Interviewer: A phenylalanine sits on a loop of our target, the preprotein translocase subunit SecD from Novipirellula, facing an 88-residue helical minibinder.

The target sequence is: MKCMIPLALTVVLLAGCEPGTTAIPGPVPPGVIIEIYAVAAVEGLGTKAAVDPTTKATINLVGPPVVQTSDIATVAKSMIEIETVGGVEPAESVPALEIVLNPAGTKKMLAATTSPNSSTLAVLVDGQVVSVPQIFSPINGSFRVTGDHRDPSFLNAISAVTGQP

The starting binder is: GLKKEMRAYMKKLKKEVKAEAKAALGKKADSKKAQEISDKYANKFKKFYDKQMKKYGLDPKDPENQVFVDYMQVFLRVEIRKEQKKNE

Modelled complex:
Amino acid sequence: MKCMIPLALTVVLLAGCEPGTTAIPGPVPPGVIIEIYAVAAVEGLGTKAAVDPTTKATINLVGPPVVQTSDIATVAKSMIEIETVGGVEPAESVPALEIVLNPAGTKKMLAATTSPNSSTLAVLVDGQVVSVPQIFSPINGSFRVTGDHRDPSFLNAISAVTGQP
Amino acid sequence: GLKKEMRAYMKKLKKEVKAEAKAALGKKADSKKAQEISDKYANKFKKFYDKQMKKYGLDPKDPENQVFVDYMQVFLRVEIRKEQKKNE
């Protein structure tokens, strides 16, 4: 929904307009490092330990990363409306990170997720795990990273990656 | 249709996750149990999601269909974290 520039670019929707705005996609800011790893159930050759910010469990990142910053064409912040089932609780708008991979990244991600060795990926921003999404289907070039929207580390990561508050 | 069936299933899972997380994590933080609950319910939802995509001839990678996946992942993480945080 546009509130101040009805004929213009949607980019200004984030200037304090109505809820439900979507940021315009752009490149990852200089100096920001994004890595996505496959996660293994057990420690092994070529793994490094990290902590899942939600469960606080140790997870094993399988090196090398499936994709990294150079594999990403654009990122954007989006807001996902979480509707209550049955209408008991109000709808809630939560942030997510939209990632569009370039062709090289798409090939790597599709290969890694078509017959994955594990059920999860780990998304890292500047070396910190910010989300551990499940692999529900092969990922073909674009995807949405969700997390605990009440966790400052997840929110800060989205802001750092998109340059948006 | 798909939306009604997905909402009904997610309502059922929401109740199960809340109950299991409260029972398993409500008295003592337990990272291993938290991970087990996360994996269990993610797998249950994935099976149903794949079934529904096949039933309706839909592409599971389509962003419009991925909304259900996003909702479940957010909900699952929030409920598990809420219970575990009580005892940290």

How do they meet?

Designer: That phenylalanine, target F136, lies against binder helices 2 and 3. These helices also reach the target loop around T54 and T55, while helix 1 lies by target E83 and V85. Every structure and every effect on binding here comes from a computed prediction, not a measurement.

Interviewer: The first candidate is S31P, in binder helix 2, where the serine rests against target K56. What happens?

Designer: It comes out far ahead in the prediction and becomes the working design. Proline keeps the K56 contact and adds target A57, while binder P63 and R77 gain hydrogen bonds to target R144 and T146. The rigid ring may steady this part of the binder while offering more nonpolar surface.

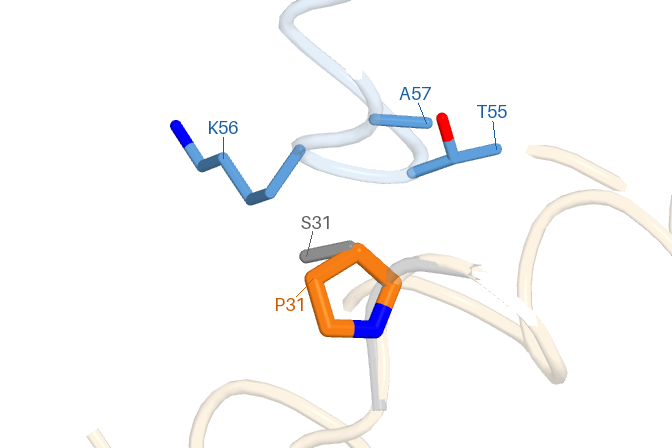
S31P beside target T55, K56 and A57, with the old side chain gray, the new one orange and target residues blue. Only one of the repeated predictions is pictured each time, with dashes for its possible hydrogen bonds; the text goes by what most predictions agree on, which may be fewer bonds.

Interviewer: In helix 3, R77 lies against target T54 and G147 and hydrogen-bonds to S131 and T146. What about R77M?

Designer: Predicted affinity rises, and the mutation is kept. Methionine gives up the hydrogen bonds but fits against target T54, T146 and G147, and binder V78 now touches target D148. A flexible, uncharged chain probably suits this spot because it is cheaper to remove from water.

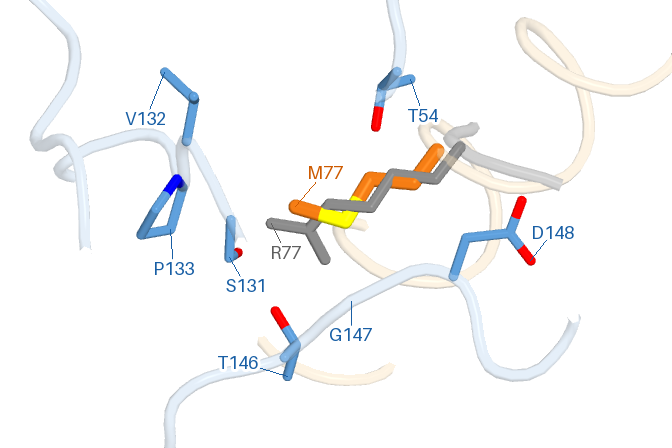
R77M among target T54, S131, T146 and G147.

Interviewer: And D39L+A42V? In helix 2, D39 hydrogen-bonds to target Q134, and A42 touches Q134 and F136.

Designer: The score is about level, so neither is kept. Valine has the same partners as alanine, while leucine only grazes Q134. A gain and a loss could be cancelling, but the pair cannot show that.

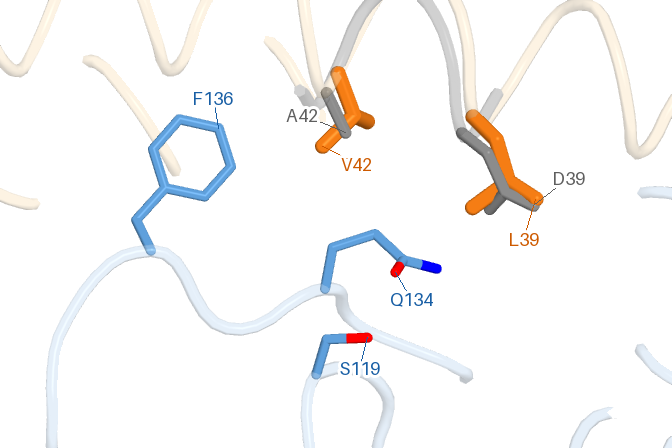
D39L+A42V near target Q134 and F136.

Interviewer: V67H+V74L changes helix 3. V67 just brushes target R144, whereas V74 nestles against I82, V94 and T146.

Designer: This candidate is inferior by the score. Histidine finds no lasting partner, and leucine keeps target I82 and V94 but loses T146, as does binder D70. Valine's compact shape may fit better, though either mutation could be responsible.

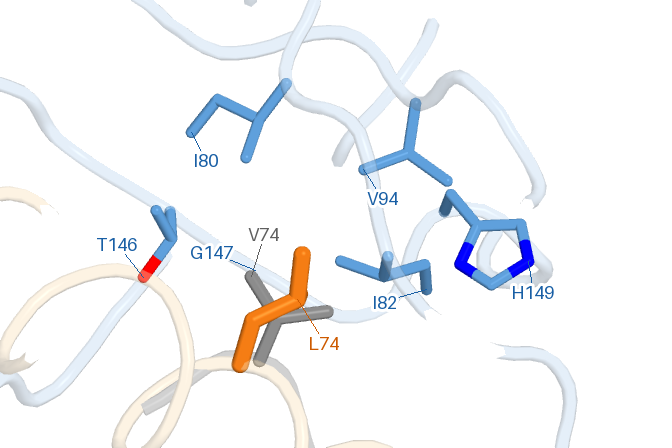
V74L with target I82, V94 and T146.

Interviewer: What of A34V+V67E? It alters that same lightly engaged valine, plus the helix 2 alanine that touches target T55.

Designer: It falls far behind in the prediction. The binder cannot be placed reliably on the target, so there are no new contacts to explain the result. Crowding beside T55 is only a guess.

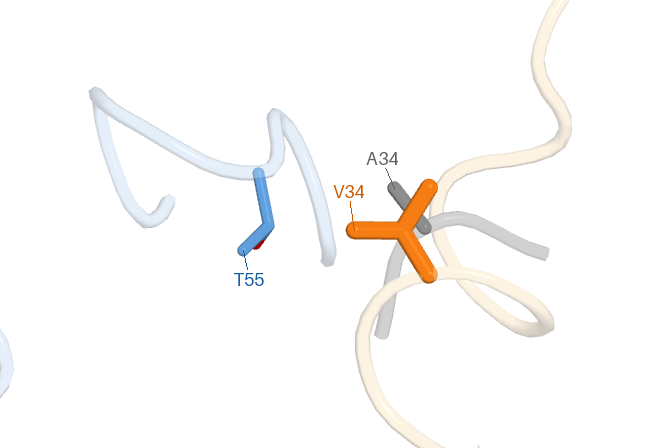
A34V next to target T55.

Interviewer: R81, in helix 3, hydrogen-bonds to the backbone of target T54 and lies against T54 and K56, despite that lysine's like charge. How does R81Y fare?

Designer: It is computed to be strongly unfavorable. Tyrosine still touches T54 and also meets target D148, R150 and D151, but the backbone bond is gone. That bond may be worth more than the added packing and the relief from repulsion.

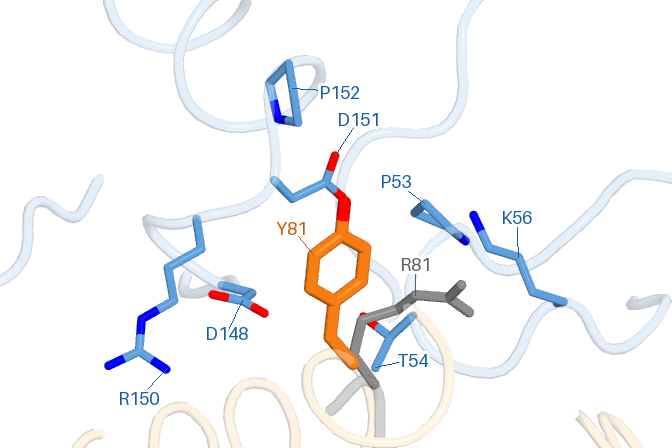
R81Y among target T54, K56, D148, R150 and D151.

Interviewer: Consider Q73E+E88Q. In helix 3, Q73 contacts target P133, Q134 and F136 and bonds to the Q134 backbone. E88, at the binder's tail, hardly reaches target K56.

Designer: Predicted affinity falls. E73 trades those contacts for a hydrogen bond to target T146, while Q88 stays marginal. Glutamate lacks glutamine's hydrogen-bond donor, which makes position 73 the likelier cause, although it is not isolated.

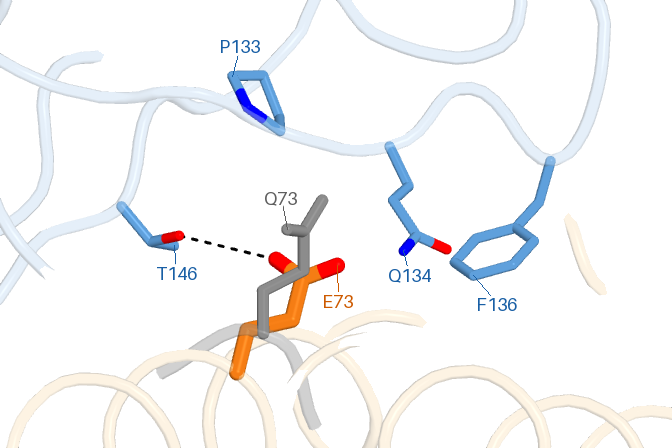
Q73E with target P133, Q134, F136 and T146.

Interviewer: K46I+R81N replaces the arginine at target T54 together with a helix 2 lysine that leans on target F136 and bonds to its backbone.

Designer: The pair is far inferior by the score. Isoleucine touches F136 without the bond, and asparagine bonds to target D148 instead of T54. Binder F45 also loses F136. Giving up two backbone anchors plausibly accounts for the drop.

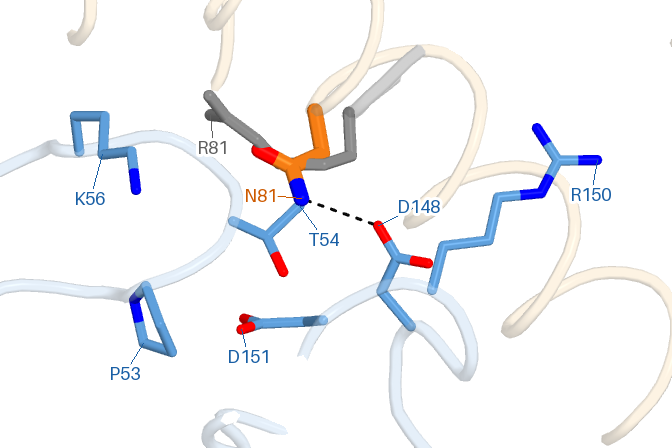
R81N near target T54, K56 and D148.

Interviewer: And Q35Y+R81H? Besides that arginine, it changes a helix 2 glutamine that touches and hydrogen-bonds to target T55.

Designer: It comes out behind in the prediction. Tyrosine only skims target T55 and A57. Histidine touches target T54, D148 and D151, but its hydrogen bond goes to D148. Both positions lose a bond to the same target loop, so both may contribute.

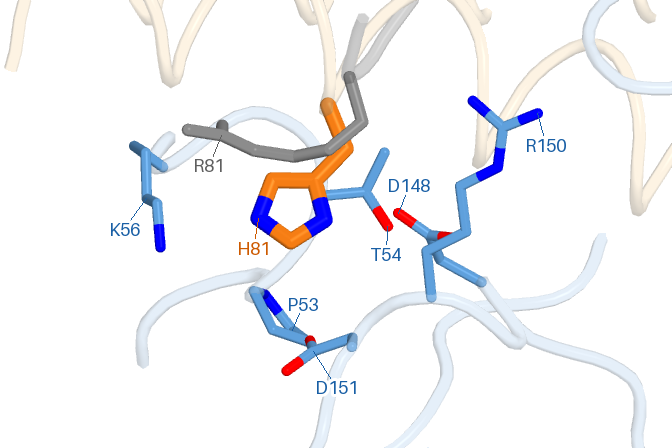
R81H beside target T54, D148 and D151.

Interviewer: R81K keeps the positive charge of the arginine lying by target T54 and K56. What is the result?

Designer: It is computed to be unfavorable. Lysine forms salt bridges with target D148 and D151 and leaves T54. All four replacements lack the T54 backbone bond, which suggests that arginine's reach and hydrogen-bonding head matter beyond its charge.

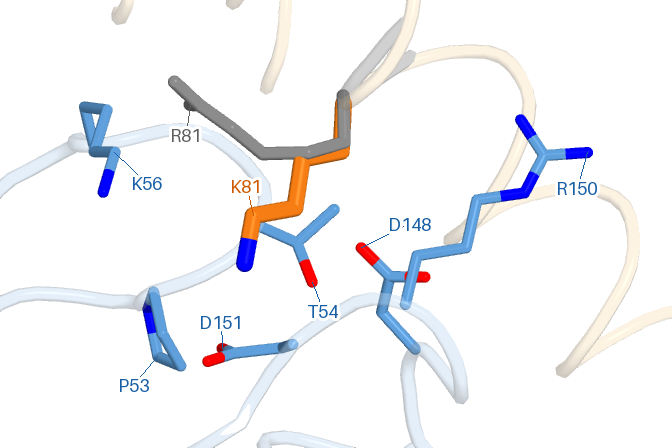
R81K with target T54, K56, D148 and D151.

Interviewer: What does Q35D do, replacing just the glutamine bonded to target T55?

Designer: Predicted affinity is essentially unchanged, and the working design stays. Aspartate touches target A57 and sits near the like-charged D52, while binder R81 gains a salt bridge to target D148. Either the T55 bond matters little or that shift compensates.

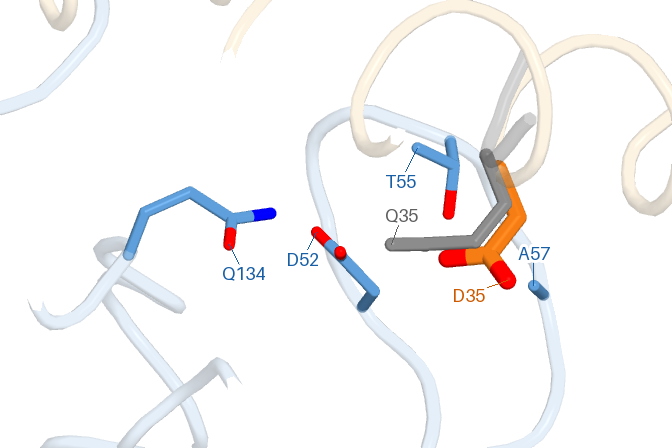
Q35D near target D52, T55 and A57.

Interviewer: Then K46M alone, at the lysine that touches target F136 and bonds to its backbone?

Designer: Predicted affinity falls steeply. Methionine retains the packing but cannot donate the hydrogen bond. As in the candidate with isoleucine here, binder A42 loses target Q134 and F45 loses F136. The lysine's bond appears to hold this stretch of helix 2 against the loop.

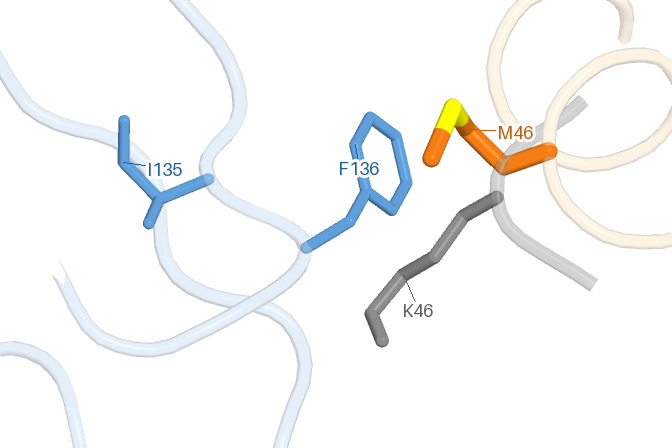
K46M beside target I135 and F136.

Interviewer: In K14Y+Q35N, the helix 1 lysine has only a glancing contact with target E83, and the glutamine has its bond to target T55.

Designer: The prediction is roughly a tie, so neither is adopted. Tyrosine has no consistent partner, and asparagine touches T55 without bonding. Both positions seem fairly tolerant.

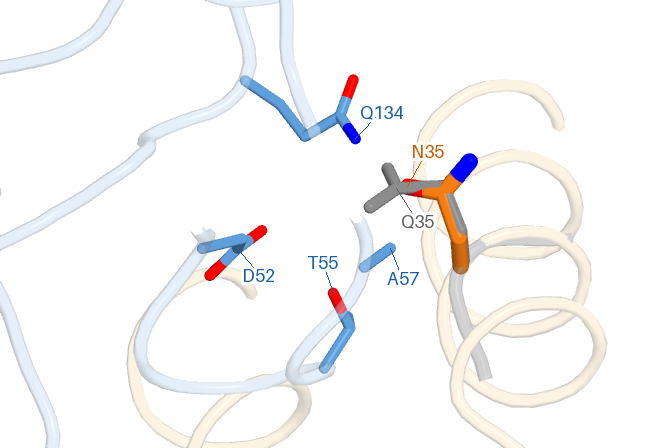
Q35N with target D52, T55 and A57.

Interviewer: How about Y71R+V74H in helix 3? Y71 lies on target E81 and I82 and bonds to the E81 backbone, while V74 meets I82, V94 and T146.

Designer: It is inferior by the score. Arginine keeps the backbone bond and adds a salt bridge to target E83. Histidine bonds to target G147 and H149 but loses T146. Placing a polar ring against the nonpolar I82 and V94 may cost more than the new bonds repay, though the two effects are not separated.

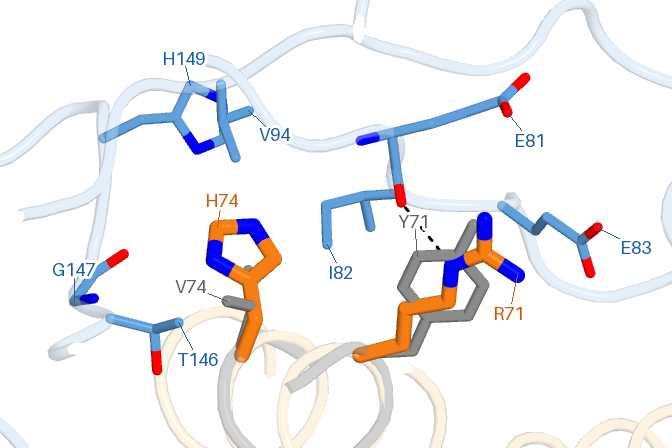
Y71R+V74H among target E81, I82, E83, V94 and H149.

Interviewer: A42M+K61S changes the alanine against target Q134 and F136, and a binder loop lysine resting on target P138 and N140.

Designer: The pair is computed to be favorable, and both join the working design. Methionine keeps the alanine's partners, serine barely reaches target S137 and P138, and binder Y49 now meets F136. The longer side chain may fill space around that ring, but the serine could also contribute.

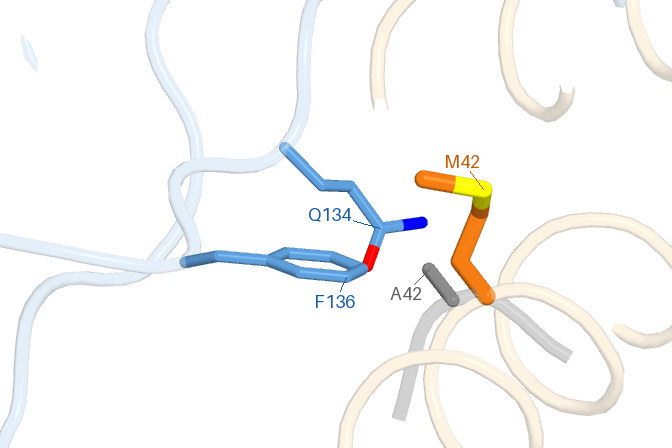
A42M against target Q134 and F136.

Interviewer: What about S38F+Y71E? S38, in helix 2, only grazes target T55 and Q134. Y71 now touches target I82 and E83 and bonds to the E83 backbone.

Designer: This candidate is superior by the score, and both mutations are carried forward. Phenylalanine settles against Q134, and glutamate keeps I82 and the backbone bond despite E83's like charge. Fuller packing at position 38 may outweigh that repulsion, but the credit belongs to the pair.

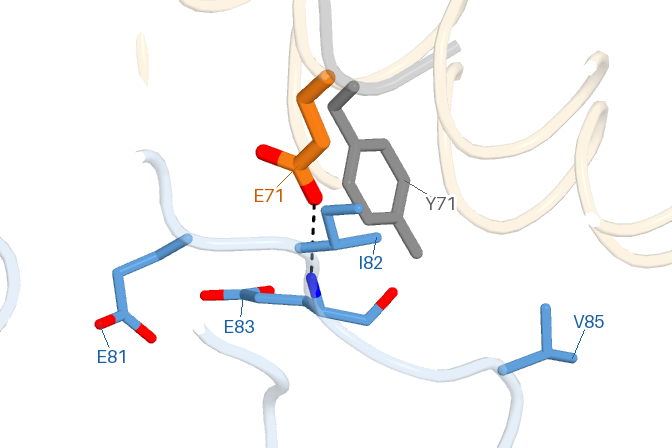
Y71E near target I82, E83 and V85.

Interviewer: And A34K+V69F? A34 touches target T55, and V69, in helix 3, touches target F136.

Designer: It comes out far behind in the prediction. Both larger residues keep their partners, yet binder Q35 loses its packing on target T55 and A57, and P60 loses a backbone bond to target S137. Extra bulk at either position may push neighbors away.

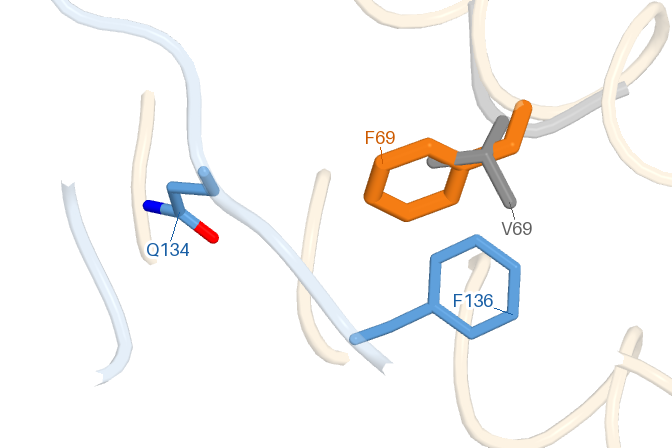
V69F beside target Q134 and F136.

Interviewer: Which design is best overall?

Designer: The one carrying S31P+S38F+A42M+K61S+Y71E+M77 in place of the starting residues, that last methionine coming from R77M. It is far ahead of the start in the prediction, with a confidently modelled interface.

Its sequence is: GLKKEMRAYMKKLKKEVKAEAKAALGKKADPKKAQEIFDKYMNKFKKFYDKQMKKYGLDPSDPENQVFVDEMQVFLMVEIRKEQKKNE

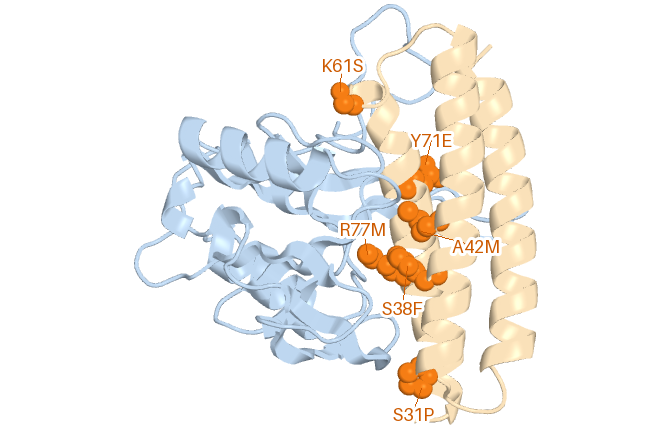
The whole final complex, with the target pale blue, the binder pale orange and side chains that differ from the start as orange spheres.

Interviewer: So what does this target want from a binder?

Designer: The predictions favor surrounding target F136 with nonpolar surface, here from binder M42, F45, Y49 and V69, with F38 against neighboring target Q134. They favor proline at binder position 31 and methionine over arginine at 77. A compact valine at 74 covers target I82 and T146, while binder R7 and D70 form salt bridges with target E83 and R144.

They also favor long hydrogen-bond donors able to reach the target's backbone: lysine at 46, arginine at 81 and probably glutamine at 73. Of those three bonds, only Q73's persists in the final model, so that explanation remains an inference. Binder positions 14 and 35 appear to allow more freedom.

The predictions argue against a nonpolar residue at 46 or replacing R81 and, less certainly because the mutations come in pairs, against extra bulk at 34, 69 or 74. New salt bridges alone are a poor guide to predicted affinity on this surface.